The target is a low-complexity protein from Cyanobacteriota, or possibly one domain of it. The site lies in loops, mostly in the C-terminal half of the chain, and the binder is a 125-residue nanobody.

Target sequence: MGKNSPMDAQSITITMAQVLDLYAAGRRDFSRLDFHEAWMPGLELPGINLSQANLVSINLSGAMLAGAKLGGCNLWRANLEDANLDGADLARAVLIRAELSRVNLTGATLRCGDLRLATLHYSTLIGADLRHANLSYTDLRGADLTGADLRGADLTGANLRSTTLGFTRLEGTCLDRAWLDEAEPPHPELSSRV

Starting nanobody: QVQLQESGGGLVQPGGSLRLSCAASGLTFSNYDMGWFRQAPGKEREFVAMISSSGGRRDYADSVKGRFTISRDNGKNTVYLQMDSLKPEDTAVYYCAAQKALRGRIGLEGLEPSWGQGTQVTVSS

The two are predicted to dock like this:
Amino acid sequence: MGKNSPMDAQSITITMAQVLDLYAAGRRDFSRLDFHEAWMPGLELPGINLSQANLVSINLSGAMLAGAKLGGCNLWRANLEDANLDGADLARAVLIRAELSRVNLTGATLRCGDLRLATLHYSTLIGADLRHANLSYTDLRGADLTGADLRGADLTGANLRSTTLGFTRLEGTCLDRAWLDEAEPPHPELSSRV
Amino acid sequence: QVQLQESGGGLVQPGGSLRLSCAASGLTFSNYDMGWFRQAPGKEREFVAMISSSGGRRDYADSVKGRFTISRDNGKNTVYLQMDSLKPEDTAVYYCAAQKALRGRIGLEGLEPSWGQGTQVTVSS
């Protein structure tokens, strides 16, 4: 009832309590709504549809968002520290400068996502689909990329120190100026020719 | 040079079990992370499971957690994939992979895994 109705499109200041009430009542479609700067830490919202929503500067730290639909959303400067995004769809999402430390992105789709300058310290990206993502200058220190698909991704200037890259697919990635260990950054020419 | 030979594939009914084996040669097995990937018809090869060179770490794709178990026997240079509660969507060619352990590395040399030839697993619908 009423999804994307004119009344829903006019509700740009959705509170945490309103989301919880609607979600408990069975609503899953919160797409294209405006949640900028909303304070929503720790919420349990698995499978929520936030596709194309304005999530600029949202606080979703610690949120349980397994299977969430976040395609095309704007998460610029969002706080997702410690969030669970297991299996979430973040294709084409904007995550520039987002705080994603310790996030669980196991099996998530981030194809064509824009993660420039995001912080992903100690995140879990096991089996994640990052094809064609922009990860330039992303801080991935300590991240687990086991089995992740980075084909065509841009890792220019990314911090990959202490990352786990077991079975990571890197064909066609750009690794210019990426930092791969504690000693010193590899020479871009040598690091890109594995 | 690394050579990997998979075995144990076959036809199984839904809910059934299979155990895949991959014998490795041409390597110092204890220095390699071992893994399994699969490729269904018309789809890209996808990660299934890995086990670290020490055996102390095991990682699984979300779609197989709780149903598949990876293990290794360094004395036999063999990695195993026990597949329980099989579903039709597990139907694929399963590939063994070996990658020199990357922890503590300074560069990306040797990042590309060595692959086996694959073994077919078919779960009838």

The structures and each mutation's effect on binding are computed, not measured. Numbering is sequential along each chain rather than by an antibody scheme. All mutations are in the nanobody, and each design is built on the running best, initially the starting sequence.

M34V/L108T is predicted to weaken engagement of the target. It shortens a CDR1 methionine and makes a CDR3 leucine smaller and more polar. Neither the starting nanobody nor this design can be placed reliably on the target, so contacts offer no explanation.

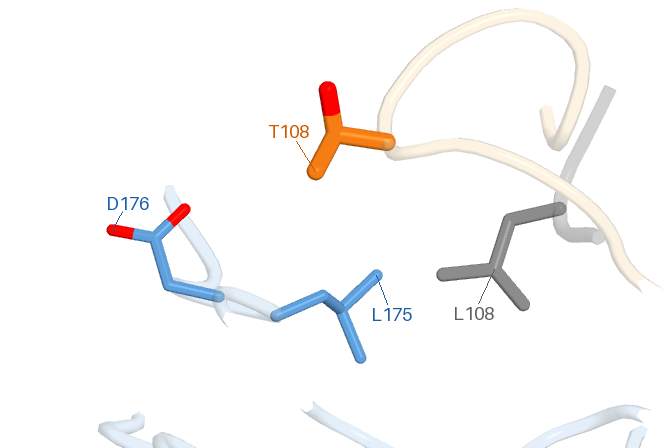
L108T near target L175 and D176, with the old binder laid onto the new pose, the old side chain in gray, the new in orange and target residues in blue. Dashes in these pictures mark polar contacts in a single prediction; some don't hold up in repeat predictions, and the text doesn't count them.

D33L/M50L performs worse than the running best in the prediction. Leucines replace an acid in CDR1 and a flexible methionine in CDR2, but the added hydrophobicity brings no defined binding mode.

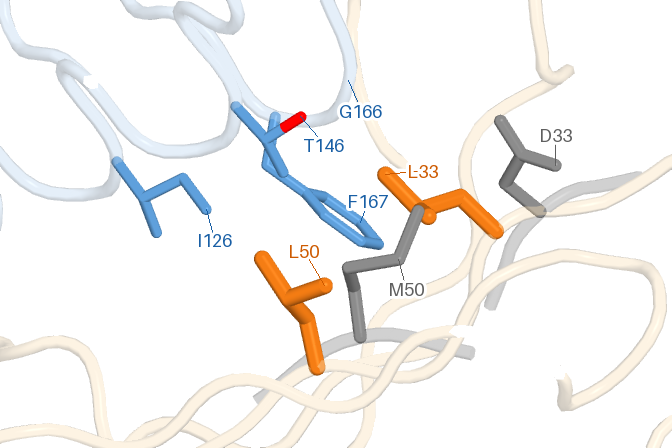
D33L and M50L with target I126, T146, G166 and F167.

For M34W/G107F, the computed result is weaker binding. CDR1 and CDR3 each gain a bulky aromatic, and the complex remains too uncertain to interpret.

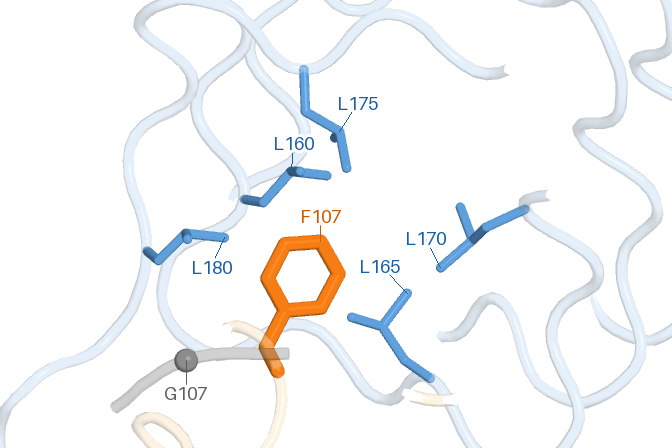
G107F among target L160, L165, L170, L175 and L180.

With I106Q, predicted affinity improves, and this becomes the running best. The nanobody now has a credible pose, although Q106 in CDR3 makes no consistent contact with the target. A polar amide may suit this loop position better than isoleucine, but direct contacts do not explain the gain.

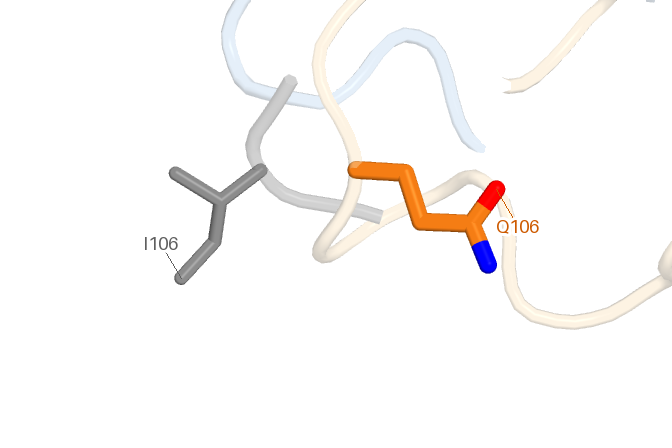
I106Q, with the old binder laid onto the new pose and no target residue close enough to draw.

R105W/L108G sharply reduces modelled engagement. In the running best, CDR3's R105 only grazes target E182 and E184, while L108 rests against target L175 and L180. The mutant has no reliable pose. Stripping away the leucine's hydrophobic contact is a plausible cause, though the tryptophan could contribute.

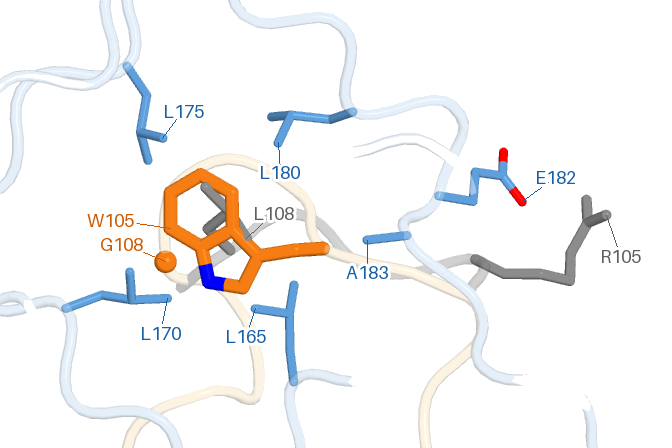
R105W/L108G laid onto the earlier pose, near target L175, L180 and E182.

A98E/L108F is predicted to fare worse than the running best. In CDR3, A98 lightly brushes target F167 and L108 meets target L175 and L180; after mutation, the placement is uncertain. A carboxylate may be unwelcome beside that aromatic ring, but this design cannot separate the two changes.

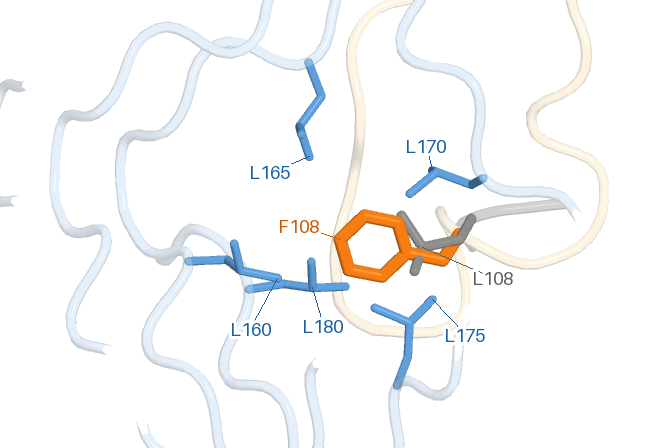
L108F with target L160, L165, L170, L175 and L180.

Computed binding for Q106I/E112K is much weaker. Binder E112 in CDR3 lies against target E171, so reversing its charge looks attractive on paper, yet the pose is lost. The design also undoes the helpful I106Q, which may mask whatever the lysine does.

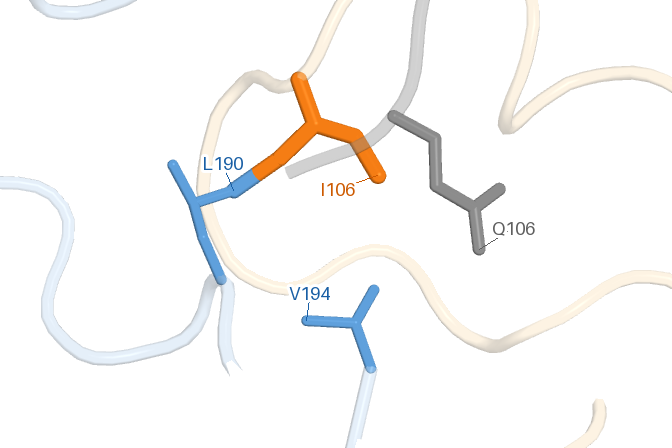
Q106I near target L190 and V194.

L108F/P113F greatly improves predicted affinity, and both CDR3 mutations join I106Q in the running best. F108 keeps the leucine's contacts with target L175 and L180 and also reaches L160 and A178. F113 lies against target F167, as the proline did, and adds R169. The larger rings plausibly cover this nonpolar surface more fully.

The pose also shifts, separating binder E44 from target D149 and binder E112 from target E171, which may relieve repulsion between acids. Neither mutation can take sole credit, but the result points to A98E as the likelier problem in the earlier pairing with L108F.

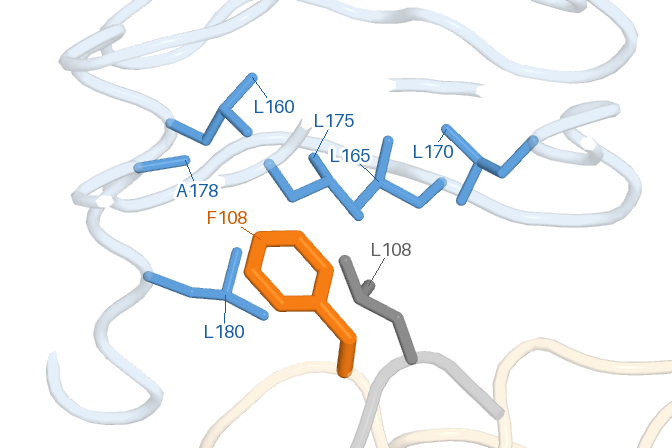
L108F with target L160, L175, A178 and L180 among its neighbours.

Predicted engagement falls steeply with G35R. This CDR1 glycine just skims target F167, and with arginine there is no dependable pose. There is probably too little room for a long, charged side chain.

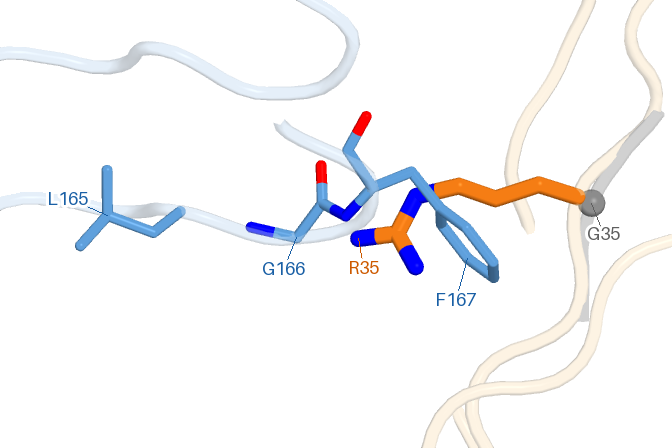
G35R laid onto the earlier pose, beside target L165, G166 and F167.

D33Y/G104N is modelled as far worse than the running best. Residue 33 contacts target F167 as either aspartate or tyrosine, and residue 104 in CDR3 has no stable partner before or after. Elsewhere, binder D59 loses contact with target I126, but that seems too little to explain so large a drop.

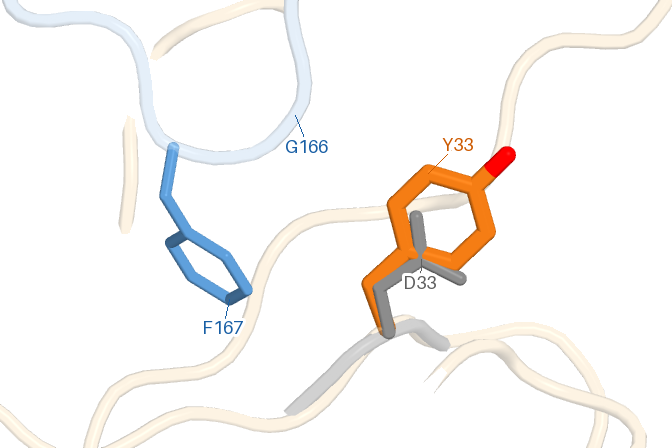
D33Y beside target G166 and F167.

For R57M/A97E, computed binding is much weaker. R57 in CDR2 forms a salt bridge with target D144, and A97 at the base of CDR3 sits against target F167. Methionine cannot keep the ion pair, and glutamate puts a charge into a nonpolar contact. Either could explain why the mutant has no settled pose.

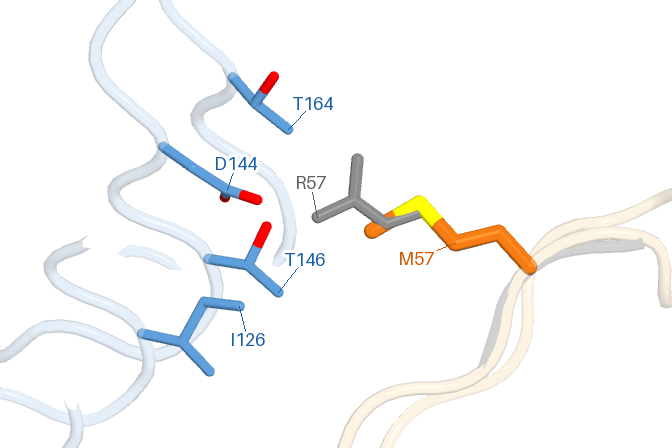
R57M laid onto the earlier pose, near target I126, D144, T146 and T164.

G35D/G104H severely compromises predicted affinity. Of these glycines, only G35 is in steady reach of the target, at the edge of F167, and the mutant cannot be placed with confidence. Together with G35R, this suggests that position 35 tolerates bulk or charge poorly, although losing flexibility at 104 may also matter.

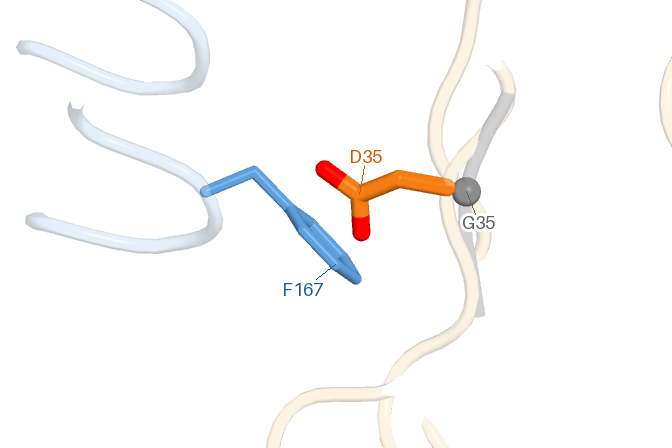
G35D laid onto the earlier pose, next to target F167.

Modelled engagement wanes with D33N/L102V. N33 still meets target F167, and residue 102 in CDR3 has no lasting contact in either form. The contacts leave it unclear why removing a charge and trimming a leucine should hurt.

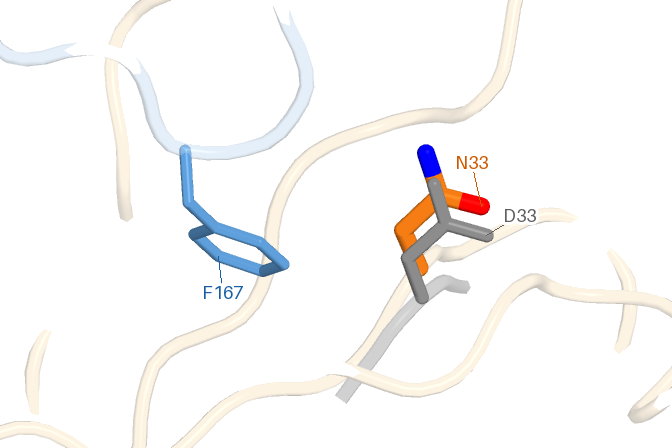
D33N next to target F167.

F113I performs about on a par with the running best in the prediction, and it is not carried forward. Isoleucine keeps the contact with target F167 but gives up R169. Hydrophobic contact with F167 therefore seems to be this position's main job, and it does not appear to need a ring.

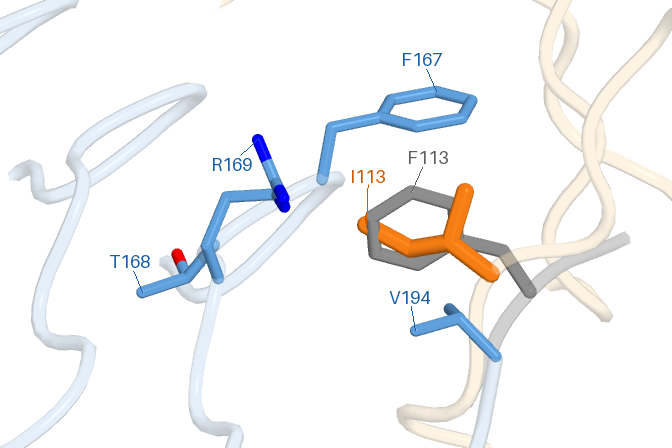
F113I with target F167, T168, R169 and V194.

Q106I/G107T gives weaker computed binding. I106 gains a contact with target L180, while its CDR3 neighbour 107 only brushes that leucine as either glycine or threonine. An extra hydrophobic contact is no guarantee of improvement, and the result fits the earlier preference for glutamine at 106.

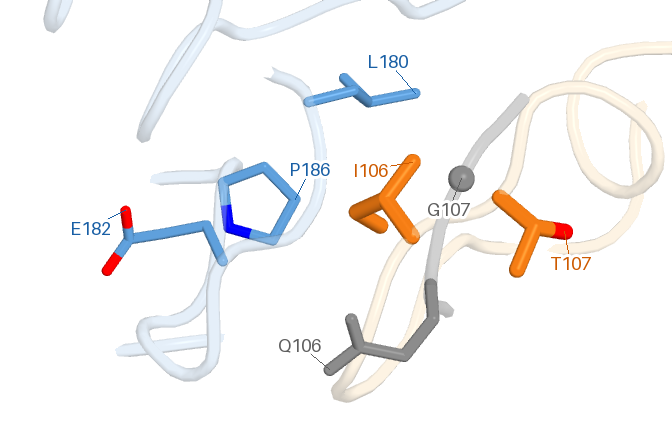
Q106I/G107T near target L180, E182 and P186.

Predicted affinity suffers badly with Q106P/F113L. Beforehand, Q106 has no consistent partner and F113 touches target F167 and R169; afterwards, the binding mode is unresolved. Since isoleucine is tolerated at 113, I suspect the proline, which restricts the backbone, though leucine is not tested alone.

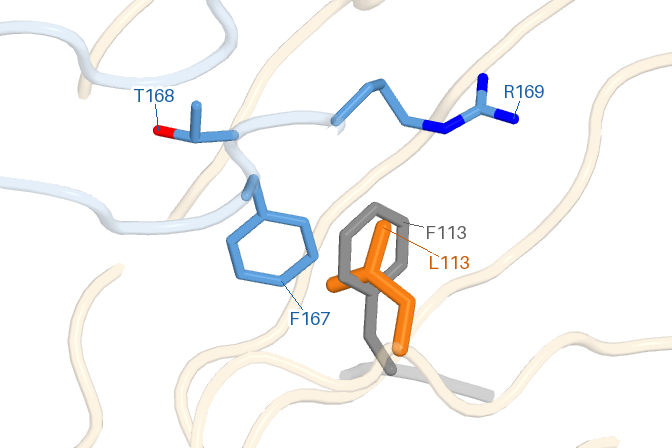
F113L beside target F167, T168 and R169.

L102P/F108Y causes a large drop in modelled engagement. L102 has no steady contact, whereas F108 nestles among target L160, L175, A178 and L180, and the mutant lacks a trustworthy pose. Burying a tyrosine hydroxyl there could be costly, and proline could also distort CDR3.

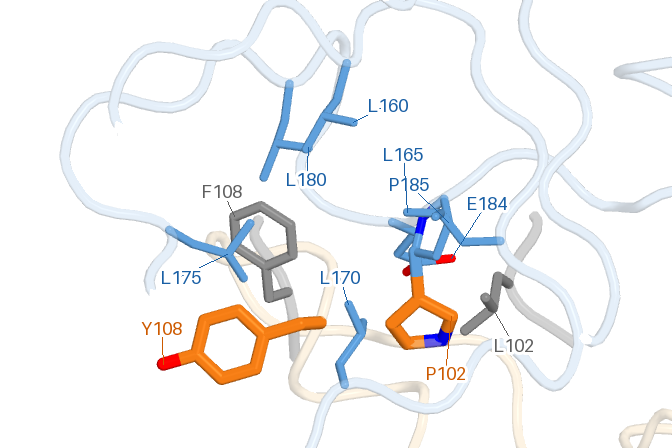
L102P/F108Y with target residues including L160, L175, L180, E184 and P185.

D59V/G107T is predicted to outperform the running best, and both mutations are kept. In CDR2, V59 preserves the contacts with target I126 and T146 while removing a negative charge close to target D144. T107 still only grazes target L180, but binder Q106 now hydrogen-bonds to the backbone of target T163 and leans on L165. Relief of repulsion is an appealing explanation, especially as G107T also appears in a losing design, but neither mutation is isolated.

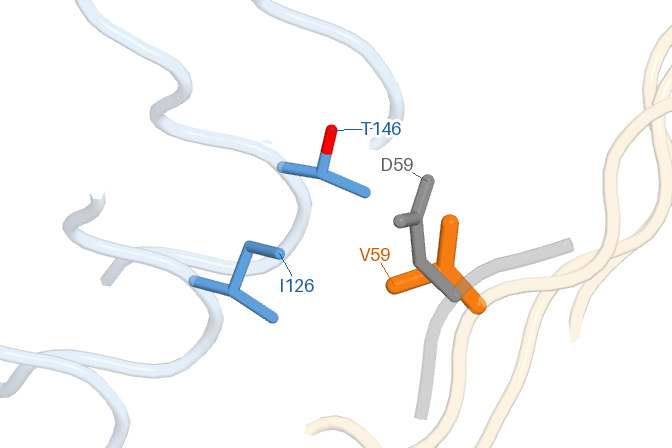
D59V beside target I126 and T146.

The best design overall is D59V/I106Q/G107T/L108F/P113F, with a confidently modelled interface and far better predicted binding than the start.

Its sequence: QVQLQESGGGLVQPGGSLRLSCAASGLTFSNYDMGWFRQAPGKEREFVAMISSSGGRRVYADSVKGRFTISRDNGKNTVYLQMDSLKPEDTAVYYCAAQKALRGRQTFEGLEFSWGQGTQVTVSS

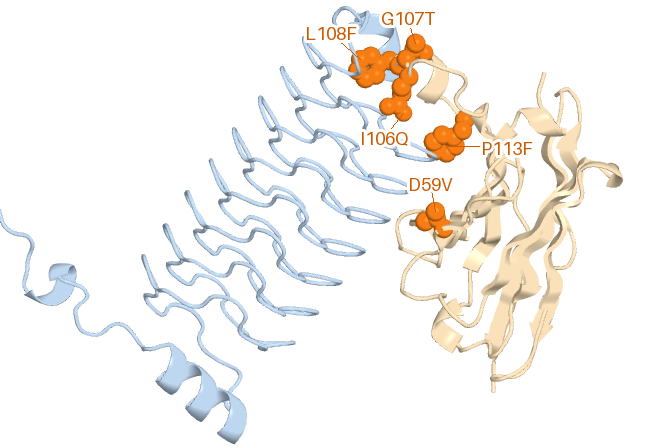
The whole final complex, with the target in pale blue, the binder in pale orange and side chains that differ from the start as orange spheres.

For this target, the predictions favor hydrophobic coverage of F167 and the nearby leucines. Target F167 is surrounded by binder D33, F37, M50, A97, Q99 and F113, with Q99 also hydrogen-bonding to its backbone; isoleucine serves about as well at 113. Binder F108 covers target L160, L175 and L180, and binder L111 covers target L165 and L170. Glutamine is favored at 106, where it ends up hydrogen-bonding to target T163 and, through its own backbone, D181.

Around that core, they favor compatible charges: binder R57 against target D144, binder E44 against target R131 and R151, and an uncharged valine at 59. They argue against large or charged residues at binder position 35. More tentatively, because these mutations come in pairs, avoid acids at 97 and 98, glycine or hydroxyl-bearing side chains at 108, prolines at 102 and 106, and replacing D33 or G104.